Reading an antibody interface with a DUF2188 protein

The surface this antibody covers is one side of a helix, together with the neighbouring strands and a bit of loop. It belongs to a DUF2188 domain-containing protein from Rhodanobacteraceae, and the binder is an Fv made of VH and VL chains. All structures and binding changes here come from computer prediction, not from lab measurement.

Target: MVIYSLRQSPDGDWSIRRDSATLFSQLRLGPAIQLAREAARDEHTRSGRSTCVEMPGPSSTIRLAQYARPGMPIESAVA

Starting design: VH: QVQLVQSGAEVKKPGASVKVSCKAFGYNFLTSLVHWVRQAPGQGLEWVGWILPLIDQTNYAQKFQGRVTMTRDTSISTAYMELSRLRSDDTAVYYCARSGLMDPDFRIWGQGTMVTVSS VL: DIQMTQSPSSVSASVGDRVTIACRASESVDGDVNWYQQRPGKAPQLLIYAATKLASGVPSRFSGSGSGTDFTLTINSLQPEDFATYYCQQSDVYTSTFGGGTKLEIK

The predicted pose of the binder on its target:
């Protein structure tokens, strides 16, 4: 499972990480979600690997999207 | 059909600026990268940079820092590359090309725009 | 900053020949090496992606191989339409670098 994580900096902007690597930074949250979902979908389509998008919630990690092999549920972020 | 259509040829004098357009069709313009690649006559391909239209974020090759500006108009799915303080060695065909965010190959290319810089 | 060194700069060959073009990265890459064909007066076209995978519609006489720093494009049984210039490319989400190109001339 490849995990795309949204992280908020001390300055309040957002970044997208793929596992431990930072891909994009200095984002507003809305665009960060859109780009993370697109990146996760692209990697799944290209490689066939399962991917997901996560962000921190108040008590636990929130899964915003998941892209999996045929026959597995796909979770989407709220539009 | 997925395609990129570029503006027509330009002839410029040294010291001028040029702005080339690249109109996208048939894919999600906002969340794909638009790359610019140039090719001087008889020479190889040289990457200039990219723009990510959704967030108006750019990344330029070091050689072009300070002379290139990439912009877009999201209402007409069009990317632009402007090159300033033109020199004769900026004479080249300028291509736009599309990649995905995590799909780094350039499958879709514009037809190219010839820019001639001559005194 | 990755450099892609491509060799030879040109090659002449006959129809039916096997041609091999080499590309070396200045540091190890994760197989994000692509190959493009450019015919005179045309935009480049993707031949090989992820070092070894054929793009859609590319004839099977084209193949890619390599890993780490050393990559090759092979054309088996060269055809007249293969007269073109070939470029390797390393690309990631941030930057892209092309090799210097190899001009293939058909005798």
């Amino acid at each position: 499972m490849v995990i795309y994580s949204l992280r908020q900096s001390p300055d309040g902007d957002w970044s997208i990480r793929r596992d431990s690597a930072t891909l994009f930074s200095q984002l507003r949250l809305g665009p960060a979600i859109q780009l993370a979902r697109e990146a996760a979908r692209d990697e799944h389509t290209r490689s066939g690997r399962s991917t997901c998008v996560e962000m921190p919630g108040p008590s636990s990690t929130i899964r915003l999207a998941q892209y999996a092999r045929p026959g597995m549920p796909i979770e989407s972020a709220v539009a | 059909q997925v395609q990129l259509v570029q503006s027509g040829a330009e002839v410029k004098k040294p010291g001028a600026s040029v702005k080339v357009s690249c109109k996208a069709f048939g894919y999600n313009f906002l969340t794909s990268l638009v790359h610019w690649v140039r090719q001087a006559p008889g020479q190889g391909l040289e990457w200039v940079g990219w723009i990510l239209p959704l967030i108006d974020q750019t990344n330029y090759a070091q050689k072009f820092q300070g002379r290139v500006t990439m912009t877009r108009d999201t209402s007409i799915s069009t990317a632009y590359m402007e090159l300033s303080r033109l020199r004769s060695d900026d004479t080249a065909v300028y291509y736009c090309a599309r990649s995905g965010l995590m799909d780094p190959d350039f499958r879709i290319w514009g037809q190219g725009t010839m820019v001639t810089v001559s005194s | 900053d990755i450099q892609m060194t491509q060799s030879p700069s040109s090659v002449s060959a006959s129809v039916g020949d096997r041609v091999t073009i080499a590309c070396r990265a200045s540091e190890s890459v994760d197989g994000d090496v692509n190959w493009y064909q450019q015919r005179p007066g045309k935009a480049p076209q993707l031949l090989i992606y992820a070092a070894t995978k054929l793009a859609s519609g590319v004839p099977s006489r084209f193949s890619g191989s390599g890993s780490g720093t050393d990559f090759t494009l092979t054309i088996n049984s060269l055809q007249p339409e293969d007269f073109a210039t070939y470029y390797c490319q390393q690309s990631d989400v941030y930057t892209s670098t092309f090799g210097g190109g190899t001009k293939l001339e058909i005798k």

Numbering is sequential along each chain. Binder residues are marked VH or VL, and unmarked residues belong to the target.

At the start, VH L52, VH L54 and VH I55 of CDR-H2 cover a mostly hydrophobic patch made of F24, L27, P31, Q34 and L35. CDR-H3 follows the target helix from L35 to R46, where VH D103 and VH D105 form salt bridges. Each mutant is built on the best design so far, the incumbent, and compared with it.

Against the starting design, VH L101I is predicted to bind better. The leucine in CDR-H3 rests against L35, E38 and A39, with a backbone hydrogen bond to D42. Isoleucine keeps all of this and also reaches F24. Branching closer to the backbone probably fits the same hydrophobic bulk more snugly between helix and strand. This mutant becomes the incumbent.

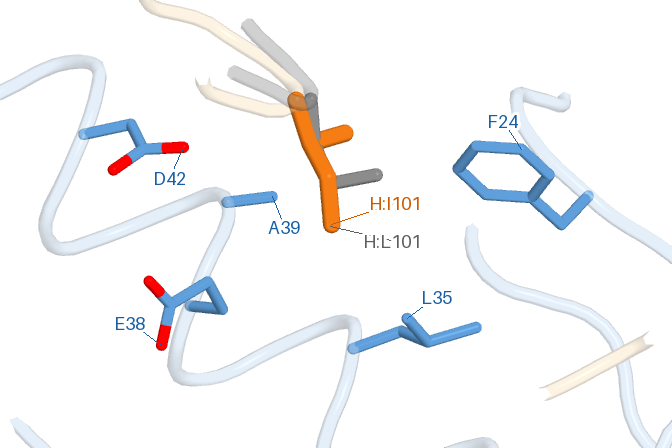
VH L101I, with the old side chain in gray, the new one in orange, and target residues F24, L35, E38, A39 and D42 in blue. Each close-up shows one of several predicted models, with close polar atoms joined by dashes; the text follows the consensus of the predictions, so the two can differ.

For VH L54V, the model predicts greatly impaired binding. Leucine spans P31, Q34 and L35 on the helix, while valine retains only L35. It is still hydrophobic but apparently too short to cover the patch.

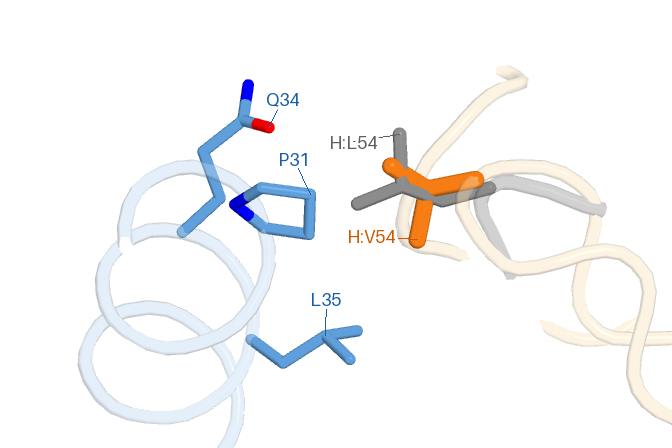
VH L54V with target residues P31, Q34 and L35.

The VL N34Y mutant is expected to associate with the target about as readily as the incumbent. The asparagine's hydrogen bond to R46 gives way to a glancing contact, and VH D103 and VH D105 lose their salt bridges to that arginine. These polar links may be worth little on balance, perhaps because water competes for them. The substitution is not kept.

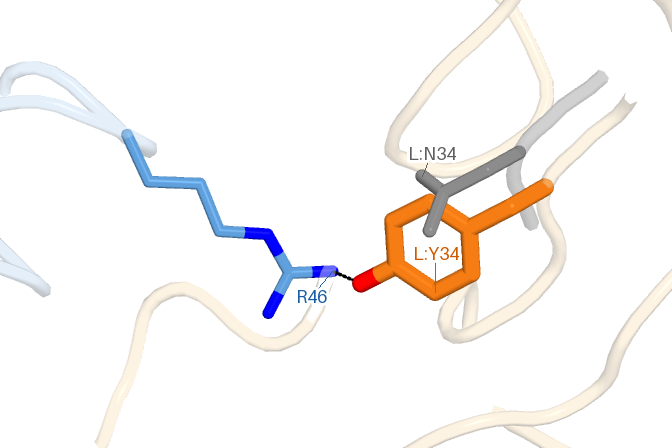
VL N34Y with target residue R46.

For VH I55M/I101Y, predicted binding deteriorates sharply. Both isoleucines lie against F24 and L35, with VH I55 also touching L27, and the mutant cannot be placed reliably on the target. Tyrosine may be too bulky here, but the effects of the two substitutions cannot be separated.

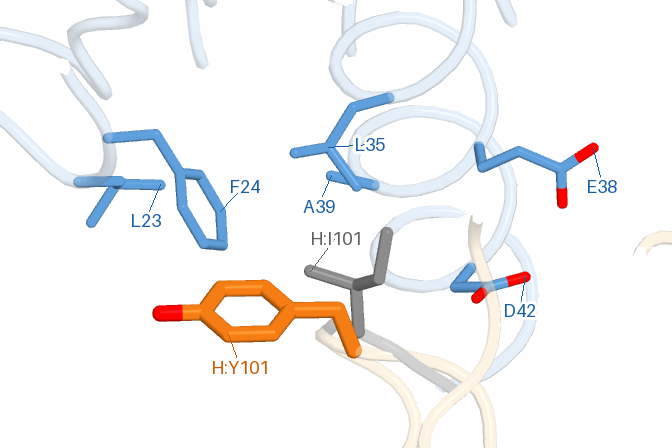
VH I101Y with target residues L23, F24, L35, E38, A39 and D42.

Compared with the incumbent, VH M102F is computed to be far worse. Methionine contacts Y4, A39 and E43 and makes a backbone hydrogen bond to D42. Phenylalanine picks up R18 and L23 but gives up E43 and the hydrogen bond, while VH I101 loses E38. The rigid ring seems to draw the loop toward the strands at the expense of its hold on the helix.

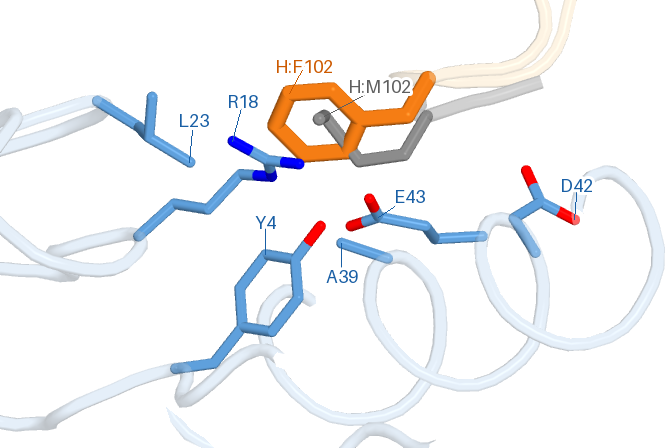
VH M102F with target residues Y4, R18, L23, A39, D42 and E43.

Modelling VH L52Y/VL N34T gives severely impaired binding. The tyrosine keeps the leucine's contact with L35 but loses F24, and the threonine only grazes R46 where asparagine made a hydrogen bond. VH L54 and VH I55 also come off L35, and VH I101 off E38. A large ring disturbing the hydrophobic cluster is a plausible cause, though neither substitution is tested alone.

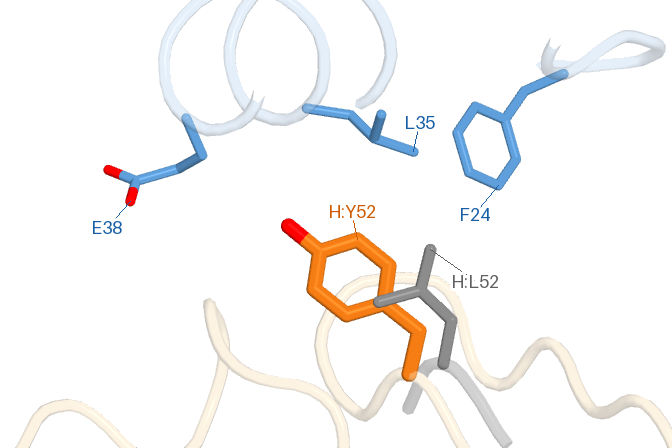
VH L52Y with target residues F24, L35 and E38.

The VL V93L mutant is predicted to associate more readily than the incumbent. Valine in CDR-L3 hardly reaches L23 and F24, whereas the longer leucine settles against both, and VH Q57 gains a contact with F24 too. Fuller burial of these hydrophobic strand residues likely explains the gain. This mutant is the new incumbent.

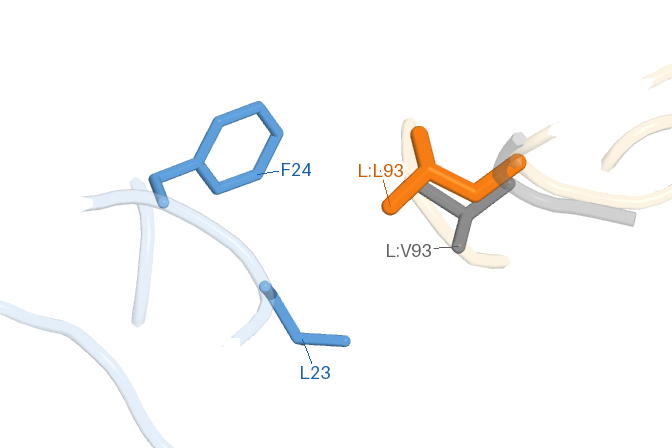
VL V93L with target residues L23 and F24.

For VH L54W, binding is expected to deteriorate badly. Leucine fits against P31, Q34 and L35, but with tryptophan no dependable bound arrangement emerges. The double ring is probably more than this spot can hold.

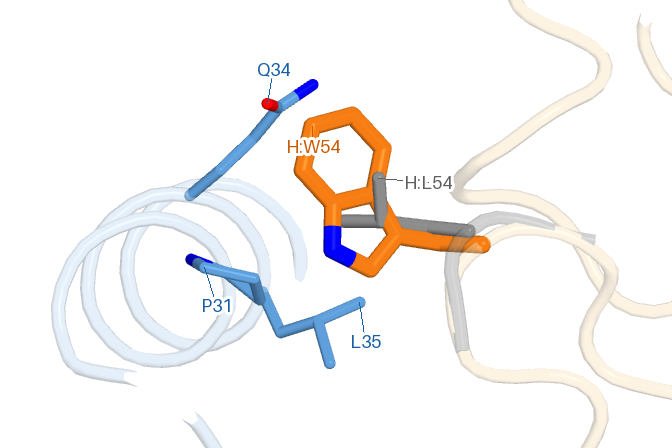
VH L54W with target residues P31, Q34 and L35.

Set against the incumbent, VL G31D is predicted to be roughly equivalent. Aspartate could in principle pair with R46, but like the glycine it only brushes that residue, and VL N34 loses its hydrogen bond there. The incumbent stays.

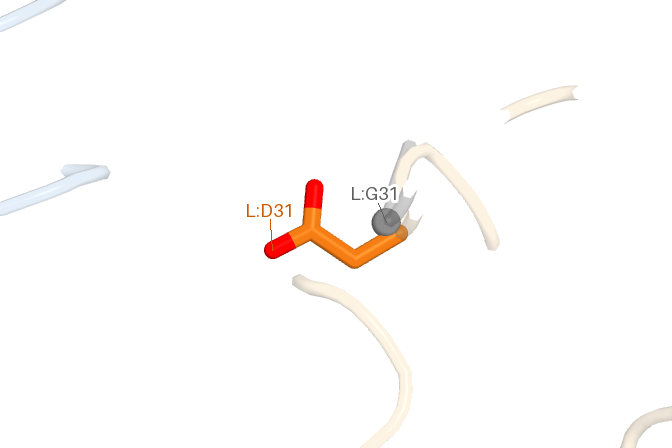
VL G31D, with no target residue near enough to be drawn.

The model's result for VH I101N is heavily impaired binding. Isoleucine lies across F24, L35, E38 and A39, and the asparagine mutant has no well-defined position on the target. Asparagine is similar in size, so the likely problem is burying a polar amide against a largely nonpolar surface.

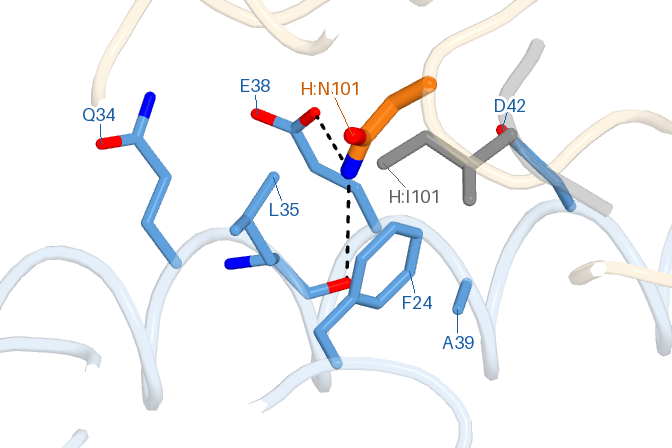
VH I101N with target residues F24, Q34, L35, E38, A39 and D42.

In the prediction, VH D103N associates about as readily as the incumbent. Asparagine preserves the contacts with D42 and R46 and replaces the salt bridge to R46 with a hydrogen bond. The charge at this position appears dispensable, and the incumbent is unchanged.

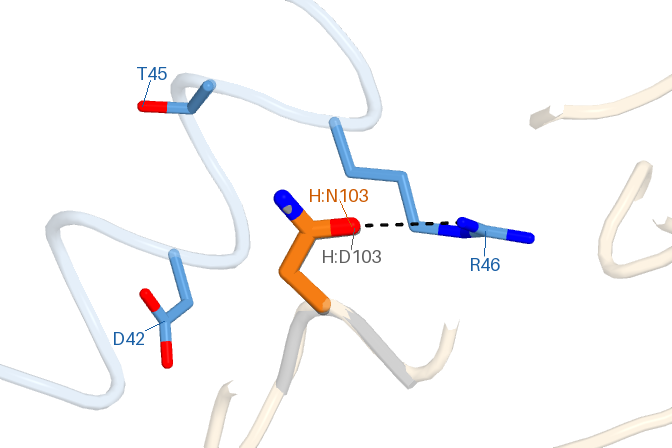
VH D103N with target residues D42, T45 and R46.

For VH L54T/VL D32I, computed binding falls steeply. The pair removes both the leucine covering P31, Q34 and L35 and an aspartate that forms a salt bridge with R46. No trustworthy complex results, and either loss could be responsible.

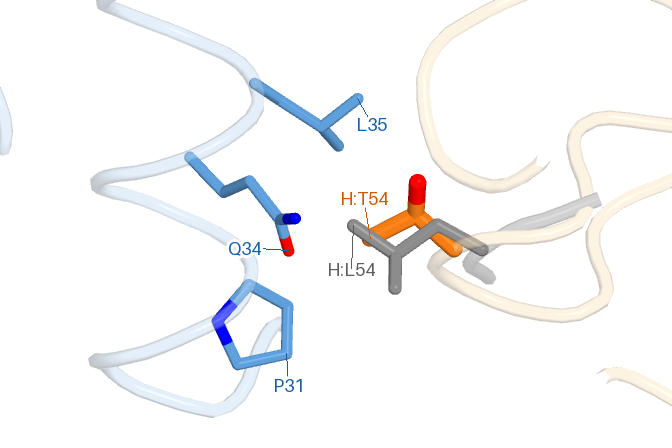
VH L54T with target residues P31, Q34 and L35.

Next to the incumbent, VL T52S is modelled as about equal. Neither threonine nor serine at this CDR-L2 position makes lasting contact with the target, so the missing methyl group presumably matters little. It is not carried forward.

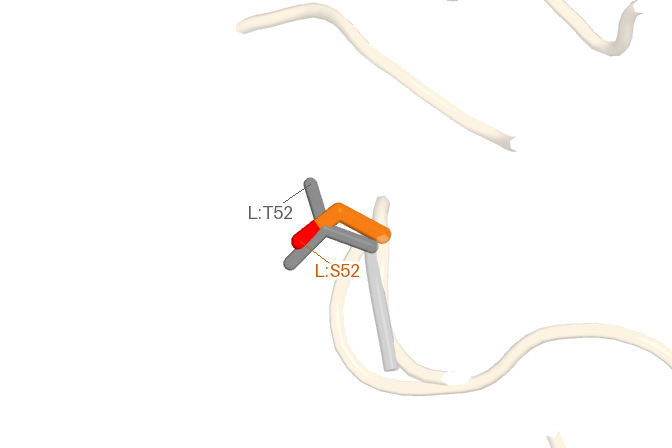
VL T52S, with no target residue near enough to be drawn.

For VL Y49H, the model gives essentially unaltered binding. Either ring at this framework position only skims R46. VH M102 loses its contact with E43 at no evident cost, and the tyrosine stays.

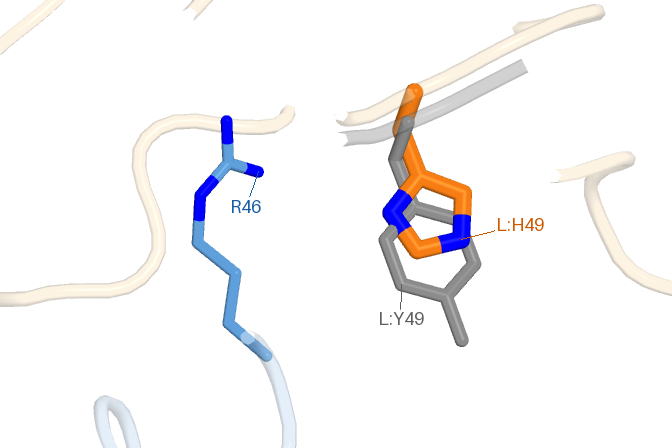
VL Y49H with target residue R46.

The VH D105A/VL G31D mutant is expected to associate more readily than the incumbent. Alanine gives up the VH D105 salt bridge to R46, while VL D31 now makes both a salt bridge and a backbone hydrogen bond with the arginine that glycine scarcely reached. VL Y49 closes against R46 too, as VH D103 loses its salt bridge and VL N34 its hydrogen bond. Since VL G31D alone makes little difference, removing the VH aspartate may free R46 to engage VL, although VH D105A is never tested by itself. Both substitutions enter the incumbent.

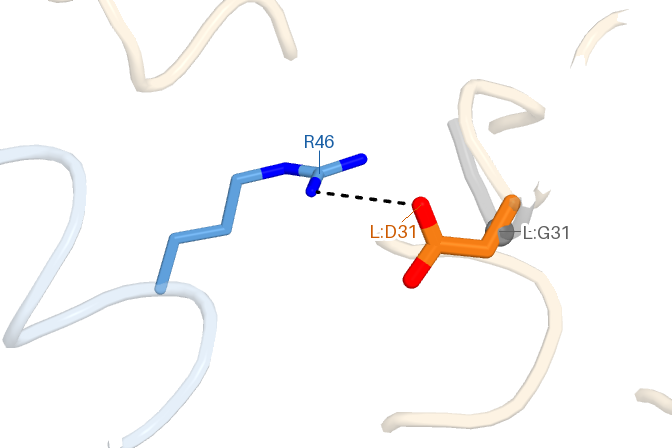
VL G31D with target residue R46.

For VH L52F, predicted binding deteriorates greatly. Leucine nestles against F24 and L35, but the phenylalanine mutant finds no convincing placement. Both side chains are hydrophobic, which points to size or shape as the trouble.

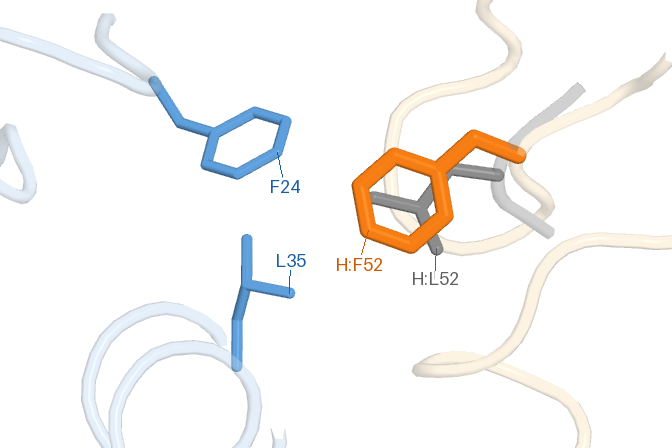
VH L52F with target residues F24 and L35.

Relative to the incumbent, VH L54S is predicted to be far worse. Serine loses P31 and Q34 and keeps only a faint touch on L35, and VH M102 loses its backbone hydrogen bond to D42. Taken with the valine and tryptophan results, this suggests that the site needs a nonpolar side chain of about leucine's reach.

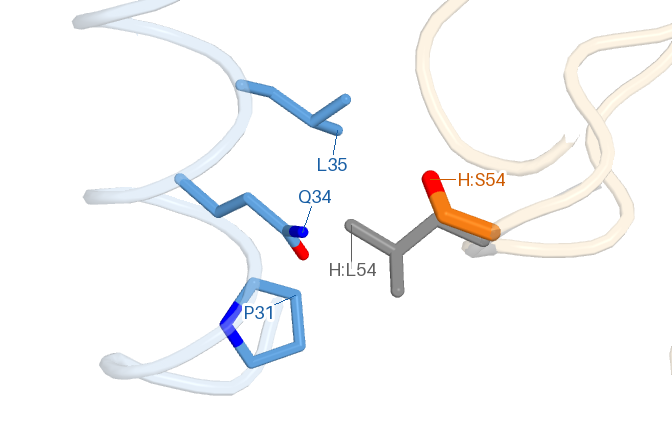
VH L54S with target residues P31, Q34 and L35.

The best design overall carries VH L101I/D105A and VL G31D/V93L. It is predicted to bind far better than the start, and its interface is modelled with confidence.

Final design: VH: QVQLVQSGAEVKKPGASVKVSCKAFGYNFLTSLVHWVRQAPGQGLEWVGWILPLIDQTNYAQKFQGRVTMTRDTSISTAYMELSRLRSDDTAVYYCARSGIMDPAFRIWGQGTMVTVSS VL: DIQMTQSPSSVSASVGDRVTIACRASESVDDDVNWYQQRPGKAPQLLIYAATKLASGVPSRFSGSGSGTDFTLTINSLQPEDFATYYCQQSDLYTSTFGGGTKLEIK

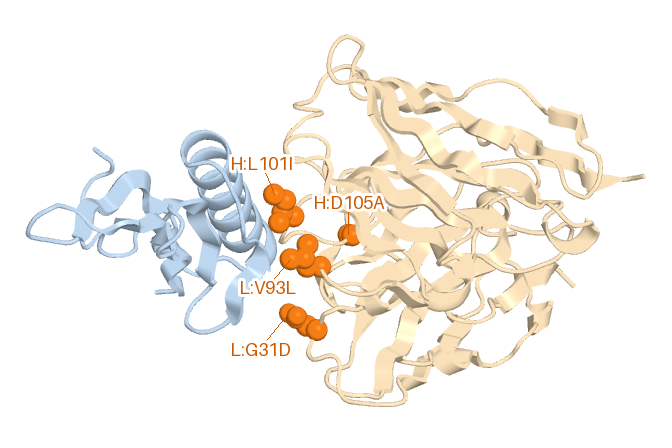
The whole final complex, with the target in pale blue, the binder in pale orange, and side chains that differ from the start as orange spheres.

The predictions favor medium-sized aliphatic side chains around the target's F24 and L35. VH L52, VH L54, VH I55 and VH I101 carry this core, and VL L93 extends it over L23. Beside them, flexible VH M102 is preferred to phenylalanine, and both it and VH I101 make backbone hydrogen bonds to D42.

Around R46, individual polar links are more negotiable, and the placement of acidic groups seems to count for more than their number. The favored arrangement has salt bridges from VL D31 and VL D32, the ring of VL Y49 alongside, and alanine at VH 105. The things to avoid, by these predictions, are aromatic rings in the VH core, a shorter side chain at VH 54, and polar replacements at VH 54 or VH 101.